Designing a minibinder against a FadR family regulator

Oily side chains gain from being hidden from water, while charged ones resist burial unless they find a partner. The site on this target, a FadR family transcriptional regulator from Eubacteriales, mixes both kinds on a mostly helical surface, and a binder has to accommodate them together. All structures and binding outcomes here come from computation, not measurement.

The target sequence is: MKENSREYQKAVDYICSEIAKGNISIGDRLPTERTLSEKLGISRNSTREALRSLENMGITESVRGSGNYYTGNVSKKFSEMIRTLLMIKVVSKKDICDFRRTMELSVCMTIMNKSNFDFTEIESVLNKETTSTDDEVDKDKMFHYLLAMSSGNIFWMAIMDAVIDVYRGWIDEVIKIIDIDTKEKLDTAHKNILSSLISKDKEKCENAINLHYDIIDDVLNS

The starting binder, 63 residues long, meets it with two helices: SRRERLARILDALRRLLRDYIRFFRALLRAFEEDDDEDARFLRFLIRFFRRLERRVRRLRRRL

Modelled complex:
Amino acid sequence: MKENSREYQKAVDYICSEIAKGNISIGDRLPTERTLSEKLGISRNSTREALRSLENMGITESVRGSGNYYTGNVSKKFSEMIRTLLMIKVVSKKDICDFRRTMELSVCMTIMNKSNFDFTEIESVLNKETTSTDDEVDKDKMFHYLLAMSSGNIFWMAIMDAVIDVYRGWIDEVIKIIDIDTKEKLDTAHKNILSSLISKDKEKCENAINLHYDIIDDVLNS
Amino acid sequence: SRRERLARILDALRRLLRDYIRFFRALLRAFEEDDDEDARFLRFLIRFFRRLERRVRRLRRRL
């Protein structure tokens, strides 16, 4: 590990620590390159490299003449990366399905730990009657989007938004081809996710999420 | 050439994946809560991205 790599890591660690403490929030300006370099006792070059890396990941945005801002707008960069990895077949549809499954399990566990979570909007989406396949796709997208939004972690919300965006065309395909019995199972899985969140039943939630993604995986990857 | 272009794409993807891994590790250290749901998901992200980086590396070596 080279000295420049250690200095780079020092700058990244400091920024992450300030984010975790709440000292840097979405929309805030980061300390300048000079200030970071002086505060951390590292070279200007290492500091510049760290800031460029954060920008390339979409964590920050550089505004000419103004500075670097914590945006957390990871969604676009993450989506572009995943689409490239799919195109060169390093990542599969199954890999993305497994990722979504794991992420939604984590999101749902986070929701269950909240004492006064308001389920009104999620419940309204699930109770909405649909008249077309397009309505069903929109309902599915909105349900999963609302779960992700409920995590309260802006970084996770941005990653989930990117994954949902990549996945969107695949959901349209799934809904168009599944039979009525499979649609009912998927519908039941959605309702069981909601009821498990309300009752804080972790095992029921895991079973419902797994059923949901087992159906999707089977259709997409068969 | 097409091979050279693919090599540049793979090299850029590896750098980006490594940068994300470093960032997720830094974030995990900053939270200091190993049993929390956030920490569990960050560990999953790190494992997932390391797997992808290894796959990109193997593909790069075949060029």
């Amino acid at each position: 590990m080279k000295e420049n790599s250690r200095e780079y890591q020092k700058a990244v660690d400091y920024i992450c620590s300030e984010i975790a403490k709440g000292n840097i929030s979405i929309g805030d300006r980061l300390p300048t390159e000079r200030t970071l370099s002086e505060k951390l006792g590292i070279s200007r070059n290492s500091t510049r490299e760290a800031l460029r890396s954060l920008e390339n990941m979409g964590i920050t945005e550089s505004v000419r003449g103004s500075g670097n801002y914590y945006t957390g707008n990871v969604s676009k960069k993450f989506s572009e990366m995943i689409r490239t990895l799919l195109m060169i077949k390093v990542v599969s549809k199954k890999d993305i399905c497994d990722f979504r499954r794991t992420m939604e399990l984590s999101v749902c566990m986070t929701i269950m730990n909240k004492s006064n979570f308001d389920f009104t909007e999620i419940e309204s989406v699930l109770n909405k009657e649909t008249t077309s396949t397009d309505d069903e796709v929109d309902k599915d997208k909105m349900f999963h989007y609302l779960l992700a939004m409920s995590s309260g972690n802006i970084f996770w919300m941005a990653i989930m938004d990117a994954v949902i965006d990549v996945y969107r065309g695949w959901i349209d395909e799934v809904i168009k081809i599944i039979d009525i019995d499979t649609k009912e199972k998927l519908d039941t899985a959605h309702k069981n996710i909601l009821s498990s969140l309300i009752s804080k039943d972790k095992e029921k939630c895991e079973n419902a999420i797994n059923l949901h993604y087992d159906i999707i995986d089977d259709v997409l990857n068969s | 050439s097409r091979r050279e272009r693919l090599a540049r794409i793979l090299d850029a993807l590896r750098r980006l994946l490594r940068d994300y891994i470093r960032f997720f590790r830094a974030l995990l250290r900053a939270f200091e809560e190993d049993d929390d749901e956030d920490a569990r998901f960050l560990r999953f992200l790190i494992r997932f991205f390391r797997r992808l980086e290894r796959r990109v590396r193997r593909l790069r070596r075949r060029l």

Each candidate is compared with the baseline, the best design so far, and substitutions always refer to the binder.

What happens with Arg29Asp in the first helix and Phe44Gly in the second? The candidate ranks about the same, and the baseline stays. Asp29 gives up the salt bridge to target Asp13, while Gly44 loses the ring that lay against target Phe99 and Thr102. Binder Glu37 and Phe41 gain contacts with target Thr110 and Val107, respectively, which may compensate.

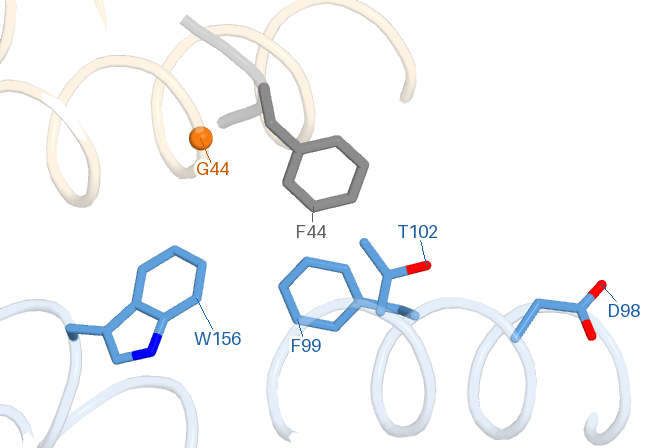
Phe44Gly near target Phe99, Thr102 and Trp156, with the old side chain gray, the new one orange and target residues blue. In every panel, a dashed line is a polar contact in that particular model; the text goes by what most predictions agree on, which may be fewer bonds.

How do Phe23Thr and Val56Asp fare? Together they rank far worse, with no reliable bound pose, and are dropped. Binder Phe23 had nestled among target Cys16, Leu54, Met57, Ile59 and Phe155, a nonpolar patch that threonine is probably too small to cover. Asp56 puts a charge where valine met target Val90. Either could be responsible.

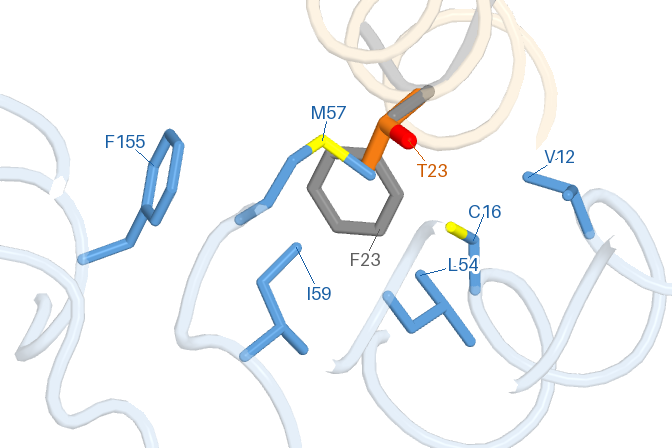
Phe23Thr with target Cys16, Leu54, Met57, Ile59 and Phe155.

What about Leu16Glu with Glu37Tyr? The ranking is essentially unchanged, so the baseline remains. Binder Leu16 rested on target Met57 and Met81, whereas glutamate only grazes Met81. Tyr37 loses the contact with target Met109 and finds no lasting replacement. Neither original contact appears essential in this design.

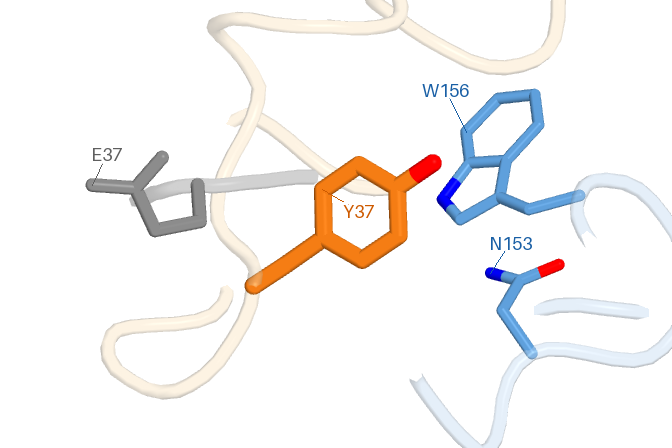
Glu37Tyr near target Asn153 and Trp156, with the old binder laid onto the new pose.

What follows from Leu45Lys, Arg51Leu and Leu52Glu, all in the second helix? The candidate underperforms badly in silico and is set aside, with no dependable pose. Binder Leu45 and Leu52 had covered target Phe99 and Val91, while Arg51 had no stable partner. The cost of burying charges against those oily residues is a likely explanation, though the substitutions are not tested separately.

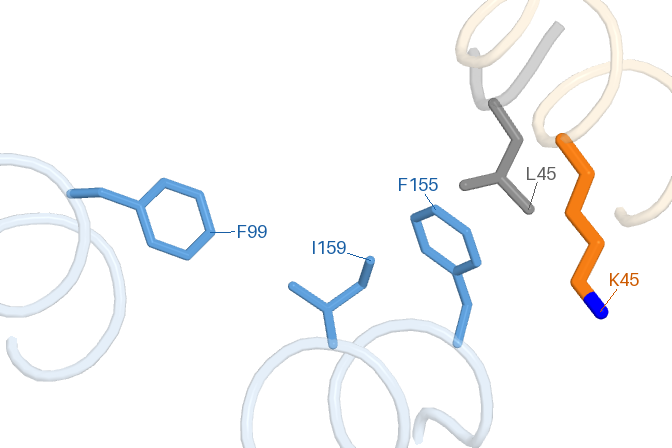
Leu45Lys with target Phe99, Phe155 and Ile159.

How does the binder respond to Ala30Ile and Phe49Tyr? It is predicted to bind much more weakly, and neither is kept. Ile30 sits more fully against target Cys16 and Ser17, and Tyr49 still meets target Phe78 and Met81, although binder Phe24 loses target Phe155. These contacts hardly explain so large a drop. One possibility is that tyrosine's hydroxyl is poorly accommodated in nonpolar surroundings.

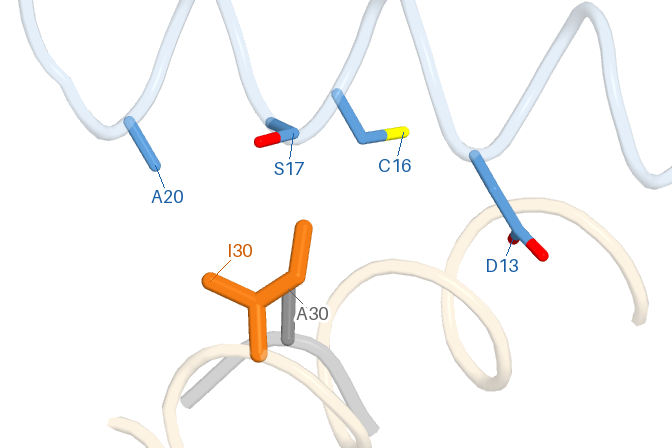
Ala30Ile beside target Asp13, Cys16, Ser17 and Ala20.

Where do Phe24Met and Ala26Arg leave the design? It ranks lower, so the baseline holds. Met24 preserves the contact with target Phe155. Arg26 forms a salt bridge with target Asp13 but abandons alanine's packing against target Val12 and Cys16. The ion pair may not repay the loss of that close fit.

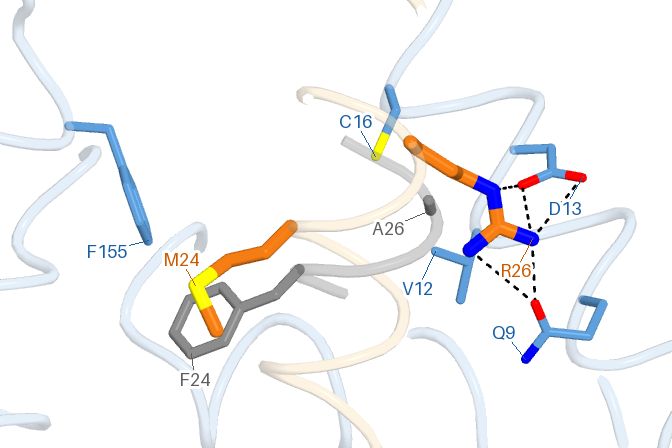
Ala26Arg and Phe24Met with target Val12, Asp13, Cys16 and Phe155.

And if Arg22Met is paired with Phe24Glu? The change is computed to be roughly neutral and is not carried forward. Met22 retains arginine's contact with target Tyr8 and adds target Gln9 and Val12. Glu24 still lies against target Phe155, suggesting that this position can do without a ring, unless the gains at Met22 mask a cost.

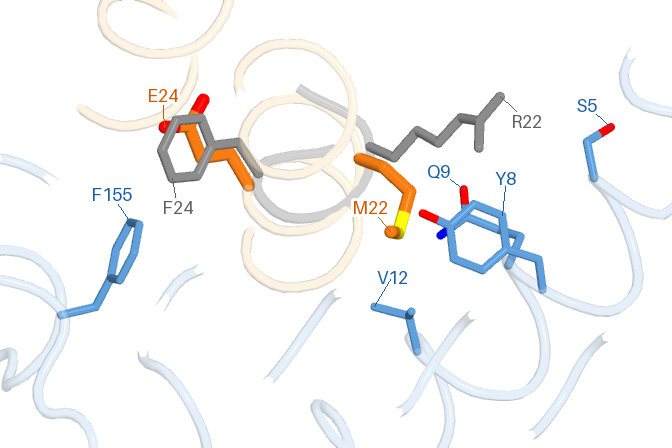
Arg22Met and Phe24Glu with target Tyr8, Gln9, Val12 and Phe155.

What does Leu13Asn do alongside Phe44Gly? This candidate outperforms the baseline in silico and replaces it. Binder Asn13 keeps leucine's contact with target Leu85 but loses Thr84, and Gly44 leaves target Phe99 and Thr102, only brushing Met103. Meanwhile binder Phe48 gains target Phe78 and Ile82. Removing bulk may let the second helix settle differently, but Phe44Gly brought no net gain when paired with Arg29Asp, so it cannot take the credit alone.

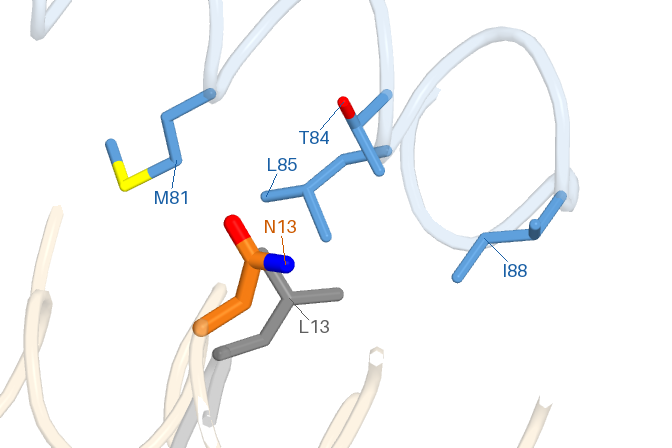
Leu13Asn with target Met81, Thr84, Leu85 and Ile88.

How do Leu10Met, Tyr20Asp and Phe31Tyr compare with this baseline? They rank far lower, yield no trustworthy pose and are discarded. Binder Leu10 had only skimmed target Ile88, and Phe31 lay on target Ala20. Tyr20 did more, hydrogen bonding to the backbone of target Met57 while packing against that residue and Val74. Short, charged aspartate is unlikely to serve both roles, making it the main suspect.

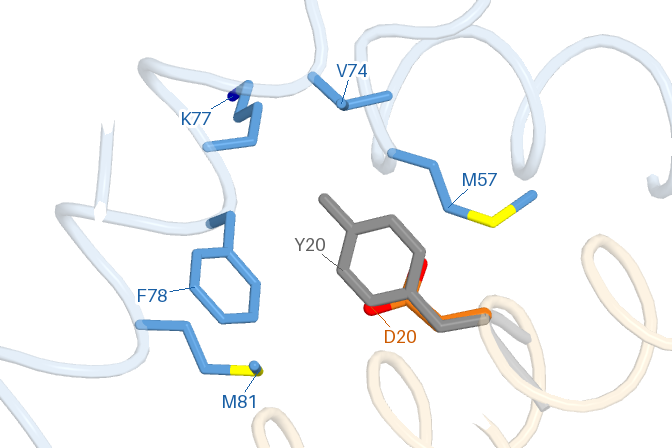
Tyr20Asp near target Met57, Val74, Phe78 and Met81, with the variant laid onto the earlier design's pose.

What comes of Leu42Tyr, Phe49Leu and Val56Ala? The candidate is predicted to bind more tightly and becomes the baseline. Binder Leu42 had no steady partner, but tyrosine hydrogen bonds to target Asn153. Leu49 keeps target Phe78 while releasing Met81, and Ala56 still meets target Val90. Elsewhere, binder Tyr20 gains target Phe78 as binder Phe48 loses it. The new hydrogen bond and the repacking may both contribute.

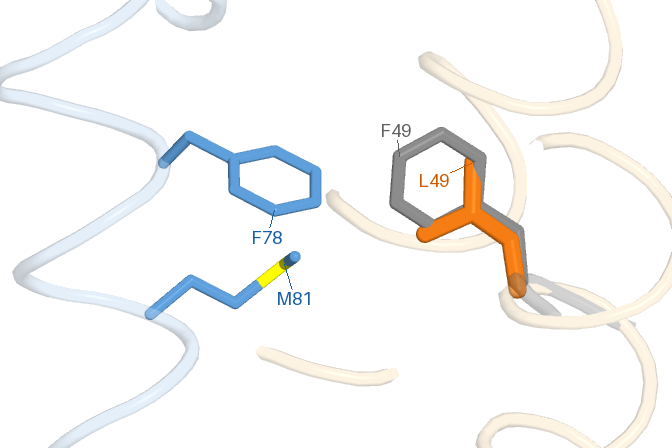
Phe49Leu with target Phe78 and Met81.

What is the effect of Arg29Lys with Ala30Trp? The candidate ranks level with the baseline, which is retained. Lys29 preserves the salt bridge to target Asp13. Trp30 spreads over target Ser17, Ala20 and Lys21, where alanine made little contact, while binder Leu27 loses target Ile19. Room for tryptophan here suggests that size alone at position 30 does not explain the earlier drop with isoleucine.

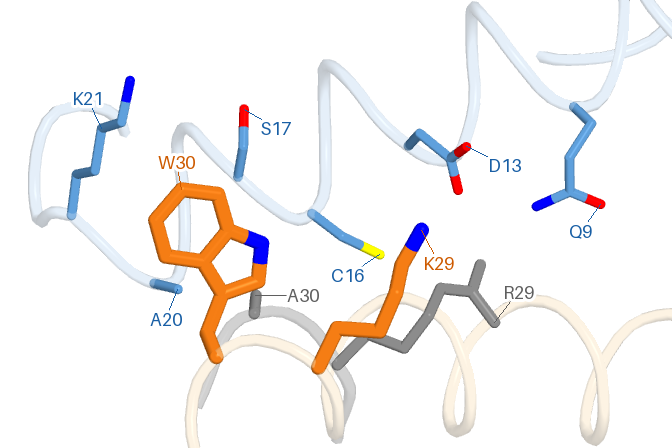
Ala30Trp and Arg29Lys with target Asp13, Ser17, Ala20 and Lys21.

How about Leu10Glu and Ala56Gly? This pair is computed to be unfavorable and is not adopted. Glu10 still touches target Ile88, but brings a charge to that oily surface. Gly56 nearly loses target Val90, and binder Asn13 shifts from target Leu85 to Thr84. Poorer nonpolar packing could account for the result, as could glycine's tendency to loosen a helix.

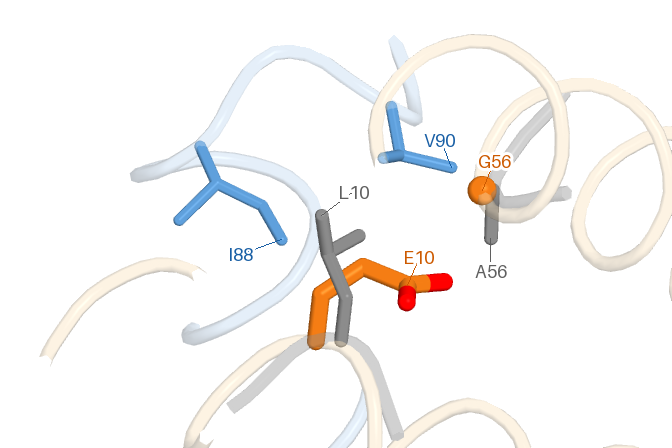
Leu10Glu and Ala56Gly with target Ile88 and Val90.

What happens when Phe24Arg accompanies Glu37Leu? The design ranks worse, leaving the baseline in place. Arg24 loses target Phe155, which methionine and glutamate both kept. Leu37 barely reaches target Thr110 and cannot make glutamate's hydrogen bond to target Asn113, a bond absent from the baseline in which Glu37Tyr was tolerated. Binder Tyr20 and Phe23 also lose target Val74 and Leu54, respectively, so the cost may be spread across the interface.

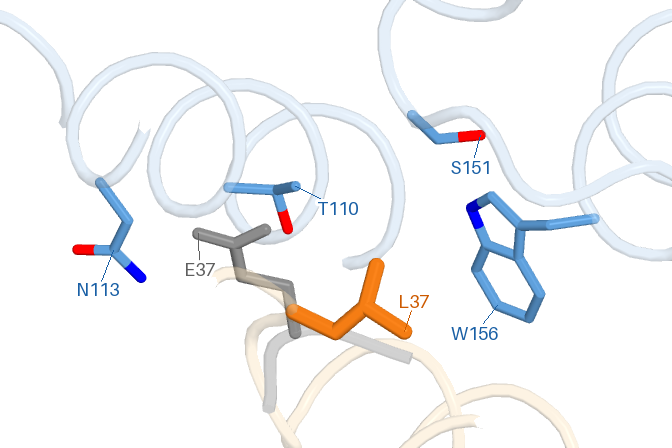
Glu37Leu with target Thr110, Asn113, Ser151 and Trp156.

Where do Asp19Trp, Asp38Asn and Phe48Leu place the binder? It performs about equally in silico, and the baseline stands. Trp19 trades hydrogen bonds to target Tyr8 and Ser53 for packing along target Ser53, Asn56 and Met57. Asn38 still hydrogen bonds to target Asn153. Leu48 keeps target Phe99 but loses Ile82, Val91 and Asp95, while binder Arg51 gains a salt bridge to target Asp95. Gains and losses seem to cancel.

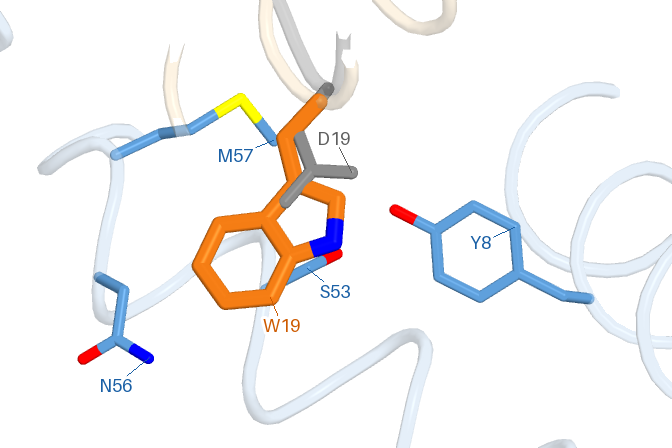
Asp19Trp with target Tyr8, Ser53, Asn56 and Met57.

What do Phe31Val and Ala56Val bring? The ranking hardly moves, and neither is kept. Val31 has only a glancing contact with target Ala20, where the ring had rested, and Val56 meets target Val90 as alanine did. Either small nonpolar residue seems to suit position 56, so Val56Ala may have contributed little to the earlier gain.

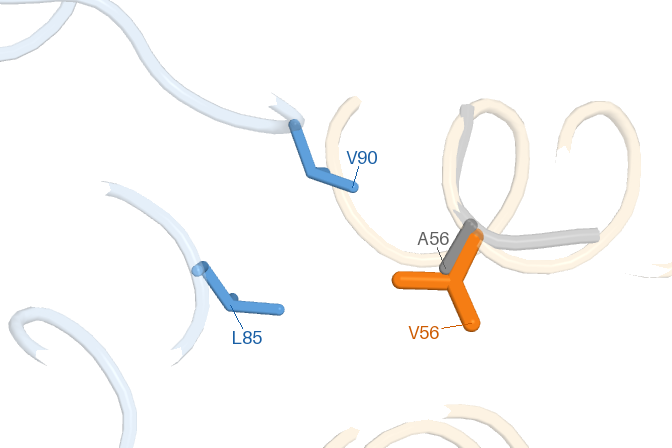
Ala56Val with target Leu85 and Val90.

The best design overall carries Leu13Asn, Leu42Tyr, Phe44Gly, Phe49Leu and Val56Ala. It ranks better than the start, and its interface is predicted with confidence.

Its sequence is: SRRERLARILDANRRLLRDYIRFFRALLRAFEEDDDEDARFYRGLIRFLRRLERRARRLRRRL

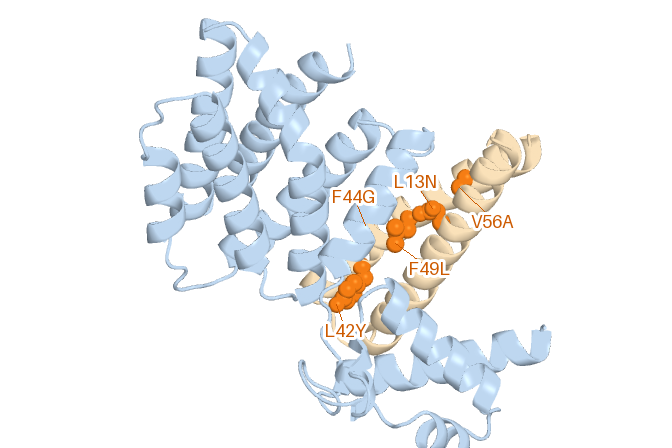
The final complex, with the target pale blue, the binder pale orange and side chains that differ from the start as orange spheres.

The predictions favor a nonpolar core with well-placed polar contacts around it, although substitutions made in groups leave each residue's share uncertain. On the binder's first helix, they favor Phe23 in the patch around target Leu54 and Ile59, Tyr20 reaching the backbone of target Met57, a small residue at 26 and leucine at 10. On the second, Phe41 lies against target Trp156, and leucines at 45, 49 and 52 cover target Phe99, Phe78 and Val91. Position 56 suits alanine or valine beside target Val90. Binder Glu37 and Tyr42 offer hydrogen bonds to target Asn113 and Asn153, while binder positions 19, 22, 29, 31 and 48 appear more forgiving, and 44 needs no ring.

The predictions argue against charges at binder positions 20, 45, 52 and 56, a small polar residue at 23 and, more tentatively, tyrosine at 49, arginine at 24 or 26, and glycine at 56.